The binder covers a largely helical patch on acyl carrier protein from Gammaproteobacteria, where a few leucine, alanine and methionine side chains lie among polar residues, many of them acidic. All the structures and binding outcomes described here are computed predictions, with no experimental measurement behind them.

The target sequence is: MELIFQSFFHQQKTSEAIMFSLNELKTIIETRFKMDVSKTSGDTSLEDIGFDSLSQLDLAQAIHKQHGIKISDDDMESISTLDDVVNYVSGKLS

The starting design, an 82-residue minibinder, is: SNFAERLVERFEDKIVELIEEDEEEFARLALRIVRRELAKSLESKDFRRFVRRRLERLIEIAEEHGFEELVEELREVLEELR

Computed backbone of the complex, before any changes:
């Protein structure tokens, strides 16, 4: 049991670190912005959940600190939904 | 203070924080974002004076940290508001 638990824990941690998912994004939003987005669909815009331009900058900085991905000025203007963020960041990580 | 002044104060505080964290590129990003958000409000002379005072402070702080590109961009905005 202990070896299975350690293997499962390591596998989950590694998967989250390599692949940026909607669940990972939601975790960042819930923990750093104190918002409940557990039932929010990925096609929901950041504006619709209450993000303004400063909140979007804070999110971009949080993603950079965790994954090293810097979202460019031009790309930030084209990012609208949670799925857009996930696709952008995961595309840069792969 | 009104919405535009509060936005300037929030972005000023964030830019100072980013400078202190040695995050010049994110500070430059914050400046570009606030410039876009405030474009209409900057038609007001009173609001331009409010913003110029804060830009002068940010330039001093950025110079102390050696952030030459941020200083150059801050001075560009300052000249646009004169």
């Amino acid at each position: 049991m202990e070896l299975i638990f350690q293997s499962f824990f390591h596998q989950q941690k590694t998967s989250e670190a390599i692949m940026f998912s909607l669940n990972e994004l939601k975790t960042i939003i819930e923990t750093r912005f104190k918002m409940d987005v557990s039932k929010t669909s990925g096609d929901t815009s950041l504006e619709d959940i209450g993000f303004d331009s400063l909140s979007q900058l804070d999110l971009a900085q949080a993603i950079h600190k965790q994954h090293g991905i810097k979202i460019s000025d031009d790309d930030m203007e084209s990012i609208s939904t949670l799925d857009d963020v996930v696709n952008y960041v995961s595309g840069k990580l792969s | 203070s009104n919405f535009a002044e509060r936005l300037v104060e929030r972005f000023e505080d964030k830019i100072v924080e980013l400078i202190e964290e040695d995050e010049e590129e994110f500070a430059r990003l914050a400046l570009r974002i606030v410039r876009r958000e405030l474009a209409k409000s900057l038609e007001s002379k009173d609001f331009r004076r409010f913003v110029r005072r804060r830009l002068e402070r940010l330039i001093e702080i950025a110079e102390e940290h050696g952030f030459e590109e941020l200083v150059e961009e801050l001075r560009e905005v300052l000249e646009e508001l004169r």

The binder's first helix lies against the target from Asp52 to Gln61. Its second helix shares part of that surface, including target Leu57, and extends across to His64, Lys70, Asp73 and Glu77. Each round makes several swaps in the parent, meaning the best design so far.

Round 1 makes E25S and I33M, both in the second helix, and this binder is predicted to match the parent. Binder Ser25 still rests against target Lys70 but cannot form the glutamate's salt bridge. Binder Met33 keeps the isoleucine's contact with target Leu57 and also reaches Ser53, while binder Arg36 picks up a salt bridge to target Asp73. The gains and the loss may cancel, and the parent stays.

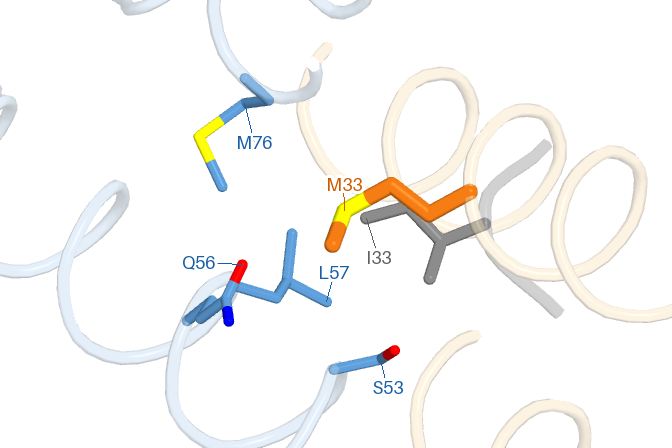
The I33M swap beside target Ser53, Gln56, Leu57 and Met76, with the old side chain gray, the new one orange and target residues blue. In every panel, a dashed line is a polar contact in that particular model; the description keeps to bonds found in a majority of the models.

Round 2 pairs F26V with R32K in the second helix, and predicted engagement of the target wanes. Binder Phe26 lies across target Ala60, Gln61 and His64, whereas the much shorter valine only grazes that area. Binder Lys32 preserves the arginine's salt bridge to target Asp73, so the missing ring is the likelier cause. A new contact between binder Ala30 and target Leu57 apparently does not compensate.

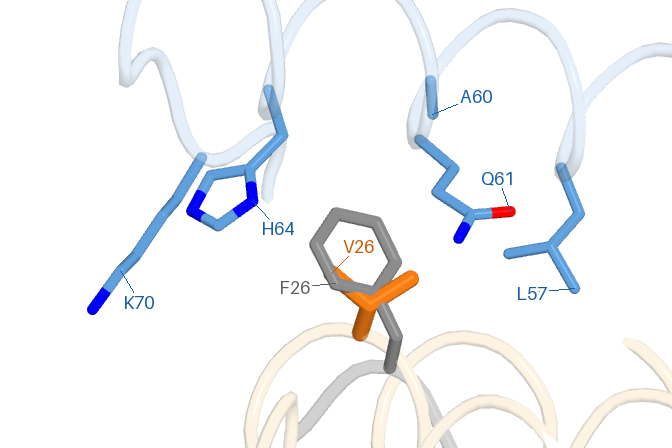
The F26V swap among target Leu57, Ala60, Gln61, His64 and Lys70.

Should the binder carry L18I in the first helix and E23L in the following loop, as in round 3, its affinity is expected to fall. Both positions merely brush target Gln61, and the new side chains add only faint contacts with Leu57 and His64 there. Binder Lys14 now sits near the like charge of target Arg32, but the contacts offer no firm explanation.

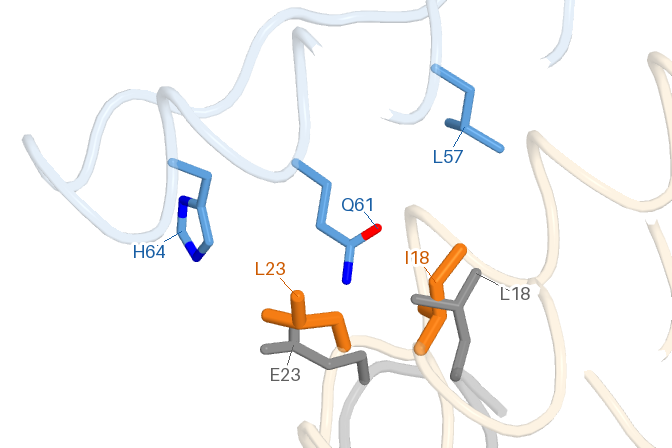
The E23L and L18I swaps near target Leu57, Gln61 and His64.

Looking at round 4, with F11Y in the first helix and A30M in the second, the computed verdict is strongly unfavorable. In the parent, binder Phe11 sits against target Ser53 and Leu54, and binder Ala30 is just within reach of target Leu57. The variant cannot be placed reliably on the target. An added hydroxyl or a much longer side chain could crowd this area, though that is conjecture.

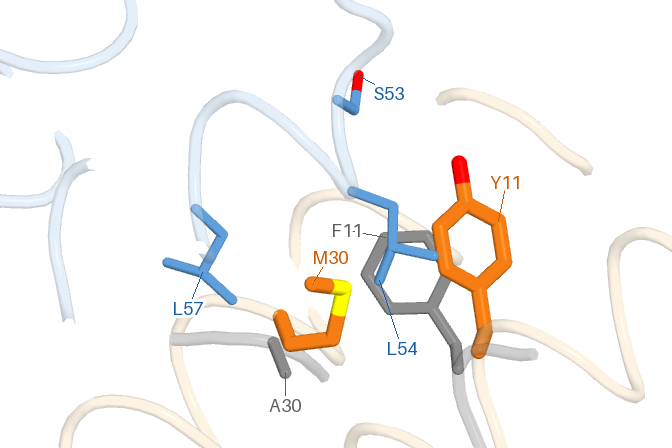
The F11Y and A30M swaps with target Ser53, Leu54 and Leu57.

The bottom line on round 5, E25K and E37Q in the second helix, is poorer predicted binding. Binder position 25 exchanges a salt bridge to target Lys70 for two neighboring positive charges. Binder Gln37 hydrogen-bonds to target Ser53, where the glutamate packed, and binder Arg36 again gains its bridge to target Asp73. Since serine at 25 seems tolerable in round 1, repulsion is a plausible cost, although E37Q may contribute.

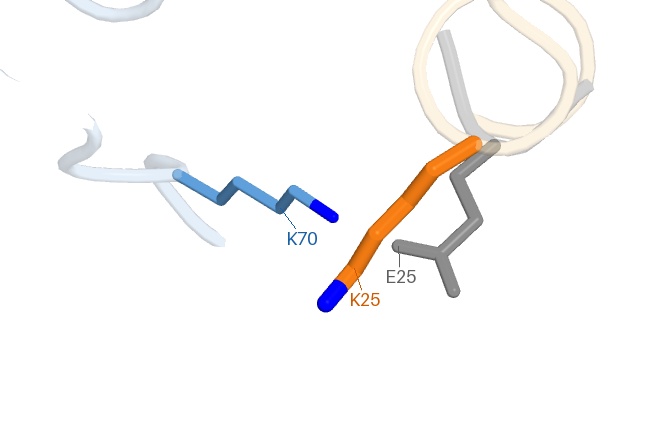
The E25K swap next to target Lys70.

Round 6 brings L29F and I33T into the second helix, and this variant is modelled as a stronger binder than the parent. Binder Leu29 touches target Leu57 and Asp73; phenylalanine keeps both and spreads onto Ala60, Ser72 and Met76. Binder Thr33 gives up the contact with target Leu57 and hardly reaches Ser53. Elsewhere, binder Arg36 bridges to target Asp73, and binder Glu25 loses its packing against target Lys70. The ring's broader coverage probably outweighs the losses, and both swaps pass into the new parent.

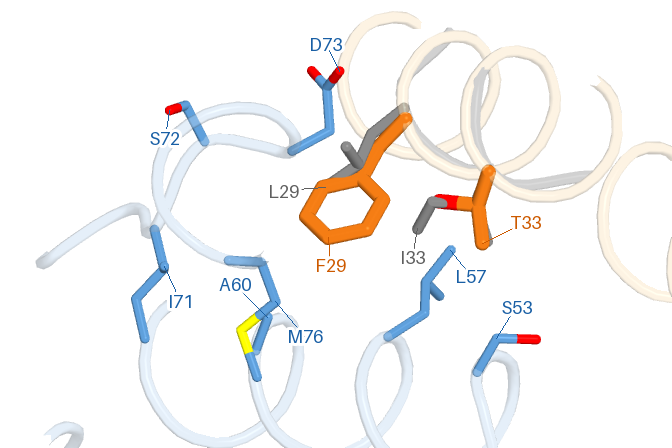
The L29F and I33T swaps against target Ser53, Leu57, Ala60, Ser72, Asp73 and Met76.

Round 7 combines F11M in the first helix with R28I, T33M and S41D in the second, and this binder is predicted to outbind the parent. Where threonine made little contact, binder Met33 lies against target Ser53, Gln56, Asp73 and Met76, with a backbone hydrogen bond to Ser53. A long, flexible side chain seems well suited to that uneven surface. Binder Met11 retains target Leu54 but lets go of Ser53, and binder positions 28 and 41 have no lasting contact before or after.

Around them, binder Leu7 and Val34 settle onto target Leu54, and binder Phe26 onto target Leu57. Binder Lys14 leaves target Leu54, and binder Glu21 loses its hydrogen bond to target Gln61. Met33 is the most visible change, but its share of the gain cannot be separated out. All four swaps are carried forward.

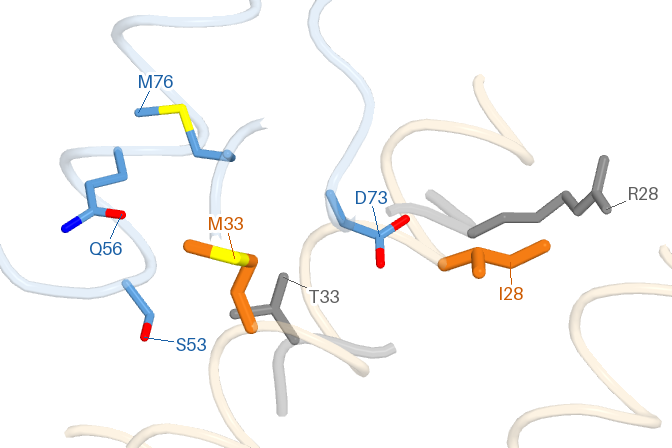
The T33M and R28I swaps, shown with target Ser53, Gln56, Asp73 and Met76.

With L7I in the first helix and F26L in the second, in round 8, modelled engagement drops sharply. Binder Phe26 spans target Leu57, Ala60, Gln61 and His64, of which leucine keeps only Gln61, and binder Ile7 largely withdraws from target Leu54. Binder Met33 also loses target Asp73, while binder Glu37 approaches the negative charge of target Asp52. Taken with round 2, this suggests that smaller aliphatic side chains cannot replace the ring at 26.

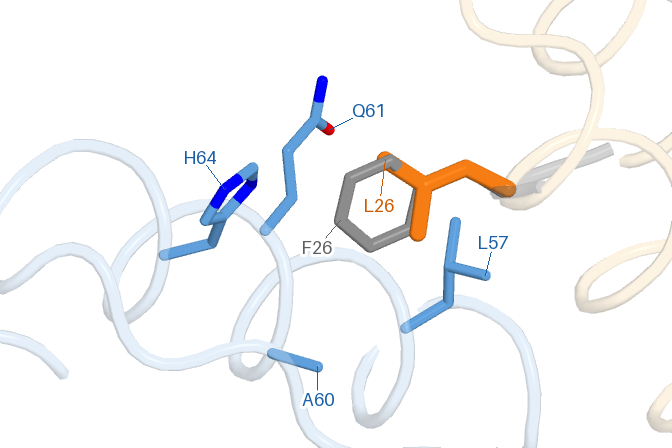
The F26L swap beside target Leu57, Ala60, Gln61 and His64.

If the binder takes L7I, K14I and L18V in the first helix and F29Y in the second, as in round 9, its predicted affinity falls steeply. No trustworthy pose emerges, so only the old contacts can be read. Binder Lys14 lies along target Leu57, forms a salt bridge with Asp58 and hydrogen-bonds to Gln61, and isoleucine can supply neither polar interaction. That is a reasonable suspect, although the other swaps also alter side chains facing target Leu54 and Leu57.

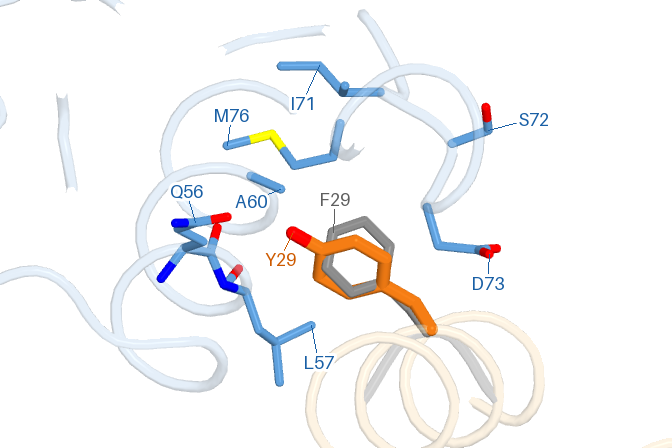
The F29Y swap laid onto the parent's pose, near target Leu57, Ala60, Ser72, Asp73 and Met76.

For round 10, K14Y in the first helix and R32N in the second, the predicted verdict is heavily unfavorable. Binder Tyr14 touches target Leu54, Leu57 and Asp58, but a hydrogen bond to Asp58 replaces the salt bridge, and the bond to Gln61 goes. Binder Asn32 loses the arginine's hold on target Asp73. Although binder Met33 gains target Leu57, binder Met11 slips off target Leu54, and binder Phe29 off target Ala60 and Ser72. Removing positive charges opposite this acidic surface probably loosens both helices.

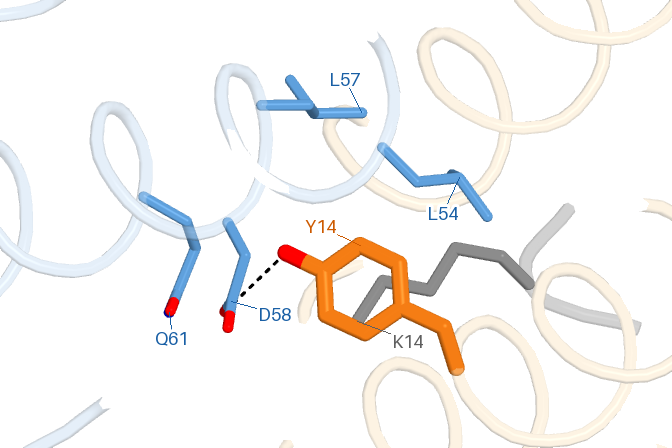
The K14Y swap among target Leu54, Leu57, Asp58 and Gln61.

Round 11, R10N in the first helix and E37S in the second, comes down to poorer computed binding. Binder Arg10 pairs with target Asp52 and leans on Leu54, while the short, neutral asparagine only skims that leucine. Binder Ser37 still hydrogen-bonds to target Ser53, but lacks the glutamate's packing and its bond to that residue's backbone. Lost reach at either position could account for the result.

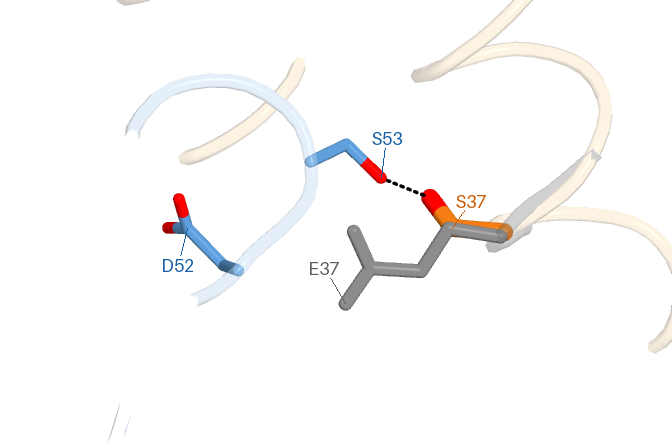
The E37S swap next to target Asp52 and Ser53.

As a variant of the parent, round 12's second-helix pair, R36N and E37K, is predicted to be a far weaker binder. Binder Arg36 forms salt bridges with target Asp73 and Glu77 and bonds to the Asp73 backbone; asparagine manages just a hydrogen bond to Glu77. Binder Lys37 forfeits the hydrogen bonds to target Ser53, making only glancing contact with it and Glu47. The disturbance seems to spread to the first helix, where binder Met11 loses target Leu54 and binder Lys14 loses target Leu57 and Gln61.

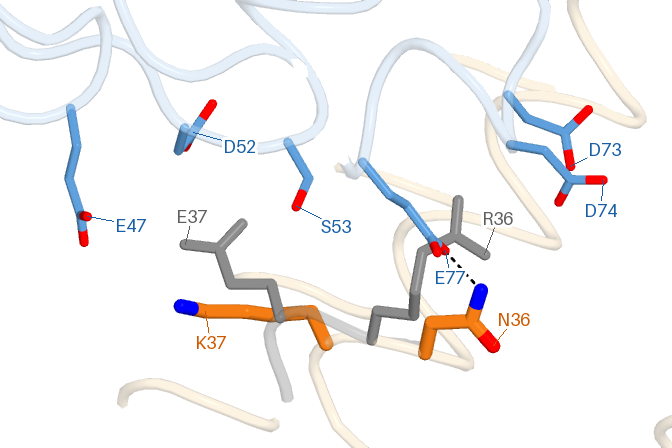
The R36N and E37K swaps with target Glu47, Asp52, Ser53, Asp73, Asp74 and Glu77.

Round 13 makes F29L, M33L, R36K and E37R along the second helix, and this binder is expected to underperform the parent. Binder Leu29 retreats to target Leu57 and Asp73. Binder Leu33 keeps the backbone bond to target Ser53 and touches Leu57 and Met76, but no longer Gln56 or Asp73. Binder Lys36 bridges only to target Glu77, and binder Arg37 scarcely meets target Ser53. The loss is milder than in round 12, perhaps because position 36 stays positive.

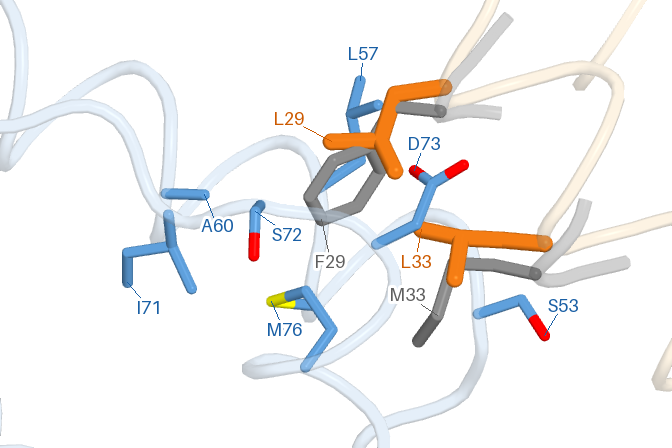
The F29L and M33L swaps against target Ser53, Leu57, Ala60, Ser72, Asp73 and Met76.

Round 14 puts R32W and R36P in the second helix, and predicted engagement weakens greatly. Neither new residue holds a stable contact, so the arginines' salt bridges to target Asp73 and Glu77 disappear. Binder Met11, Phe26 and Met33 also lose target Leu54, Leu57 and Asp73, respectively. Proline lacks a backbone amide hydrogen and may distort the helix, compounding the loss of charge.

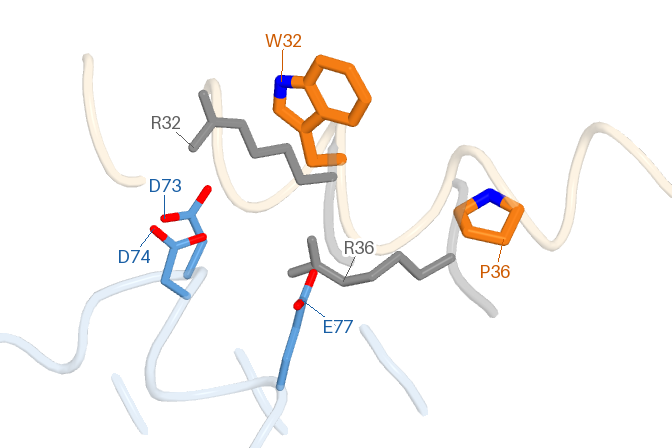
The R36P and R32W swaps near target Asp73, Asp74 and Glu77.

Should the binder carry F3P in the first helix and F29Y in the second, as in round 15, its affinity is predicted to rise. Binder Phe3 only brushes target Asp52, and proline makes no lasting contact; it sits in the helix's first turn, where proline is usually tolerated. Binder Tyr29 keeps target Ser72 and Asp73 but trades Leu57, Ala60 and Met76 for Lys70, a more polar setting that may suit its hydroxyl.

Binder Ala30 and Met33 now cover target Leu57 as binder Phe26 leaves it, and binder Lys14 comes near the positive target Arg32. Either swap could be responsible for the gain, and both enter the parent. F29Y is also part of round 9, which suggests that the trouble there lies with its companions or the combination.

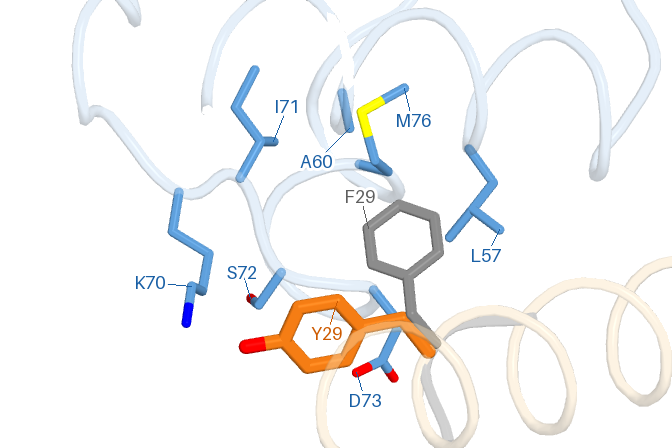
The F29Y swap among target Leu57, Ala60, Lys70, Ser72, Asp73 and Met76.

Looking at round 16, with L7I and R10N in the first helix and F26D and E37F in the second, the modelled verdict is very unfavorable. The variant has no dependable pose. In the parent, binder Leu7 and Arg10 cover target Leu54, with the arginine also bridging to target Asp52, and binder Glu37 bonds to target Ser53. Binder Phe26 lies on target Ala60, Gln61, His64 and Lys70. Replacing that ring with a small acid while removing those polar partners probably strips away too much, and the parent stays.

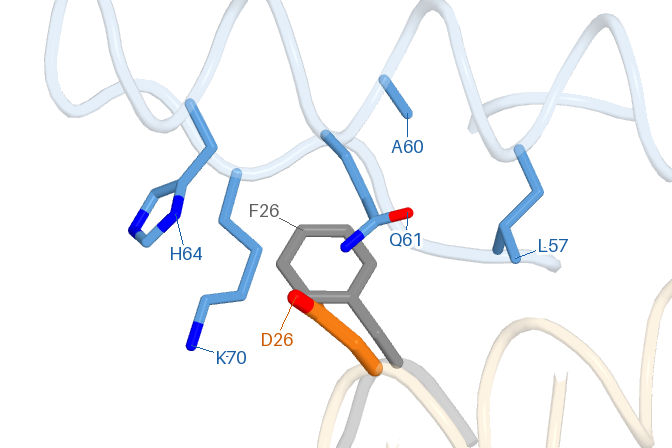
The F26D swap laid onto the parent's pose, with target Leu57, Ala60, Gln61, His64 and Lys70.

The best design is the one from round 15, which differs from the start by F3P, F11M, R28I, L29Y, I33M and S41D. It has a confidently modelled interface and is predicted to bind far better than the starting design.

Its sequence is: SNPAERLVERMEDKIVELIEEDEEEFAIYALRMVRRELAKDLESKDFRRFVRRRLERLIEIAEEHGFEELVEELREVLEELR

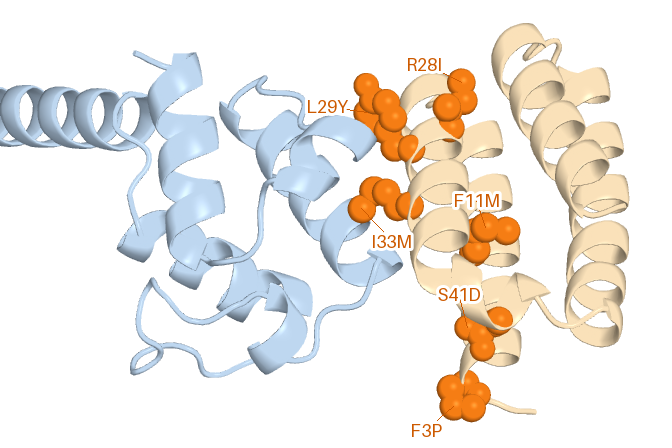
The whole final complex, with the target pale blue, the binder pale orange and the side chains that differ from the start as orange spheres.

The predictions favor broad packing in the middle of this site, with complementary charges around it. The binder does best with phenylalanine at 26 over target Ala60, Gln61 and His64, an aromatic ring at 29 beside target Ser72 and Asp73, and methionine at 33 reaching from target Ser53 to Met76. Binder Leu7, Met11 and Val34 give nonpolar cover to target Leu54, and the small binder Ala30 fits against target Leu57. Around this core, binder Arg10 and Lys14 pair with target Asp52 and Asp58, while binder Arg32 and Arg36 serve the target's cluster of Asp73, Asp74 and Glu77. Acids have their places too, with binder Glu25 opposite target Lys70 and binder Glu37 hydrogen-bonding to target Ser53.

Because the swaps come in groups, each preference is an inference. With that caution, the predictions argue against shrinking the binder's ring at 26, removing positive charge at 10, 14, 32 or 36, placing positive charge at 25 or 37, and putting proline inside the second helix.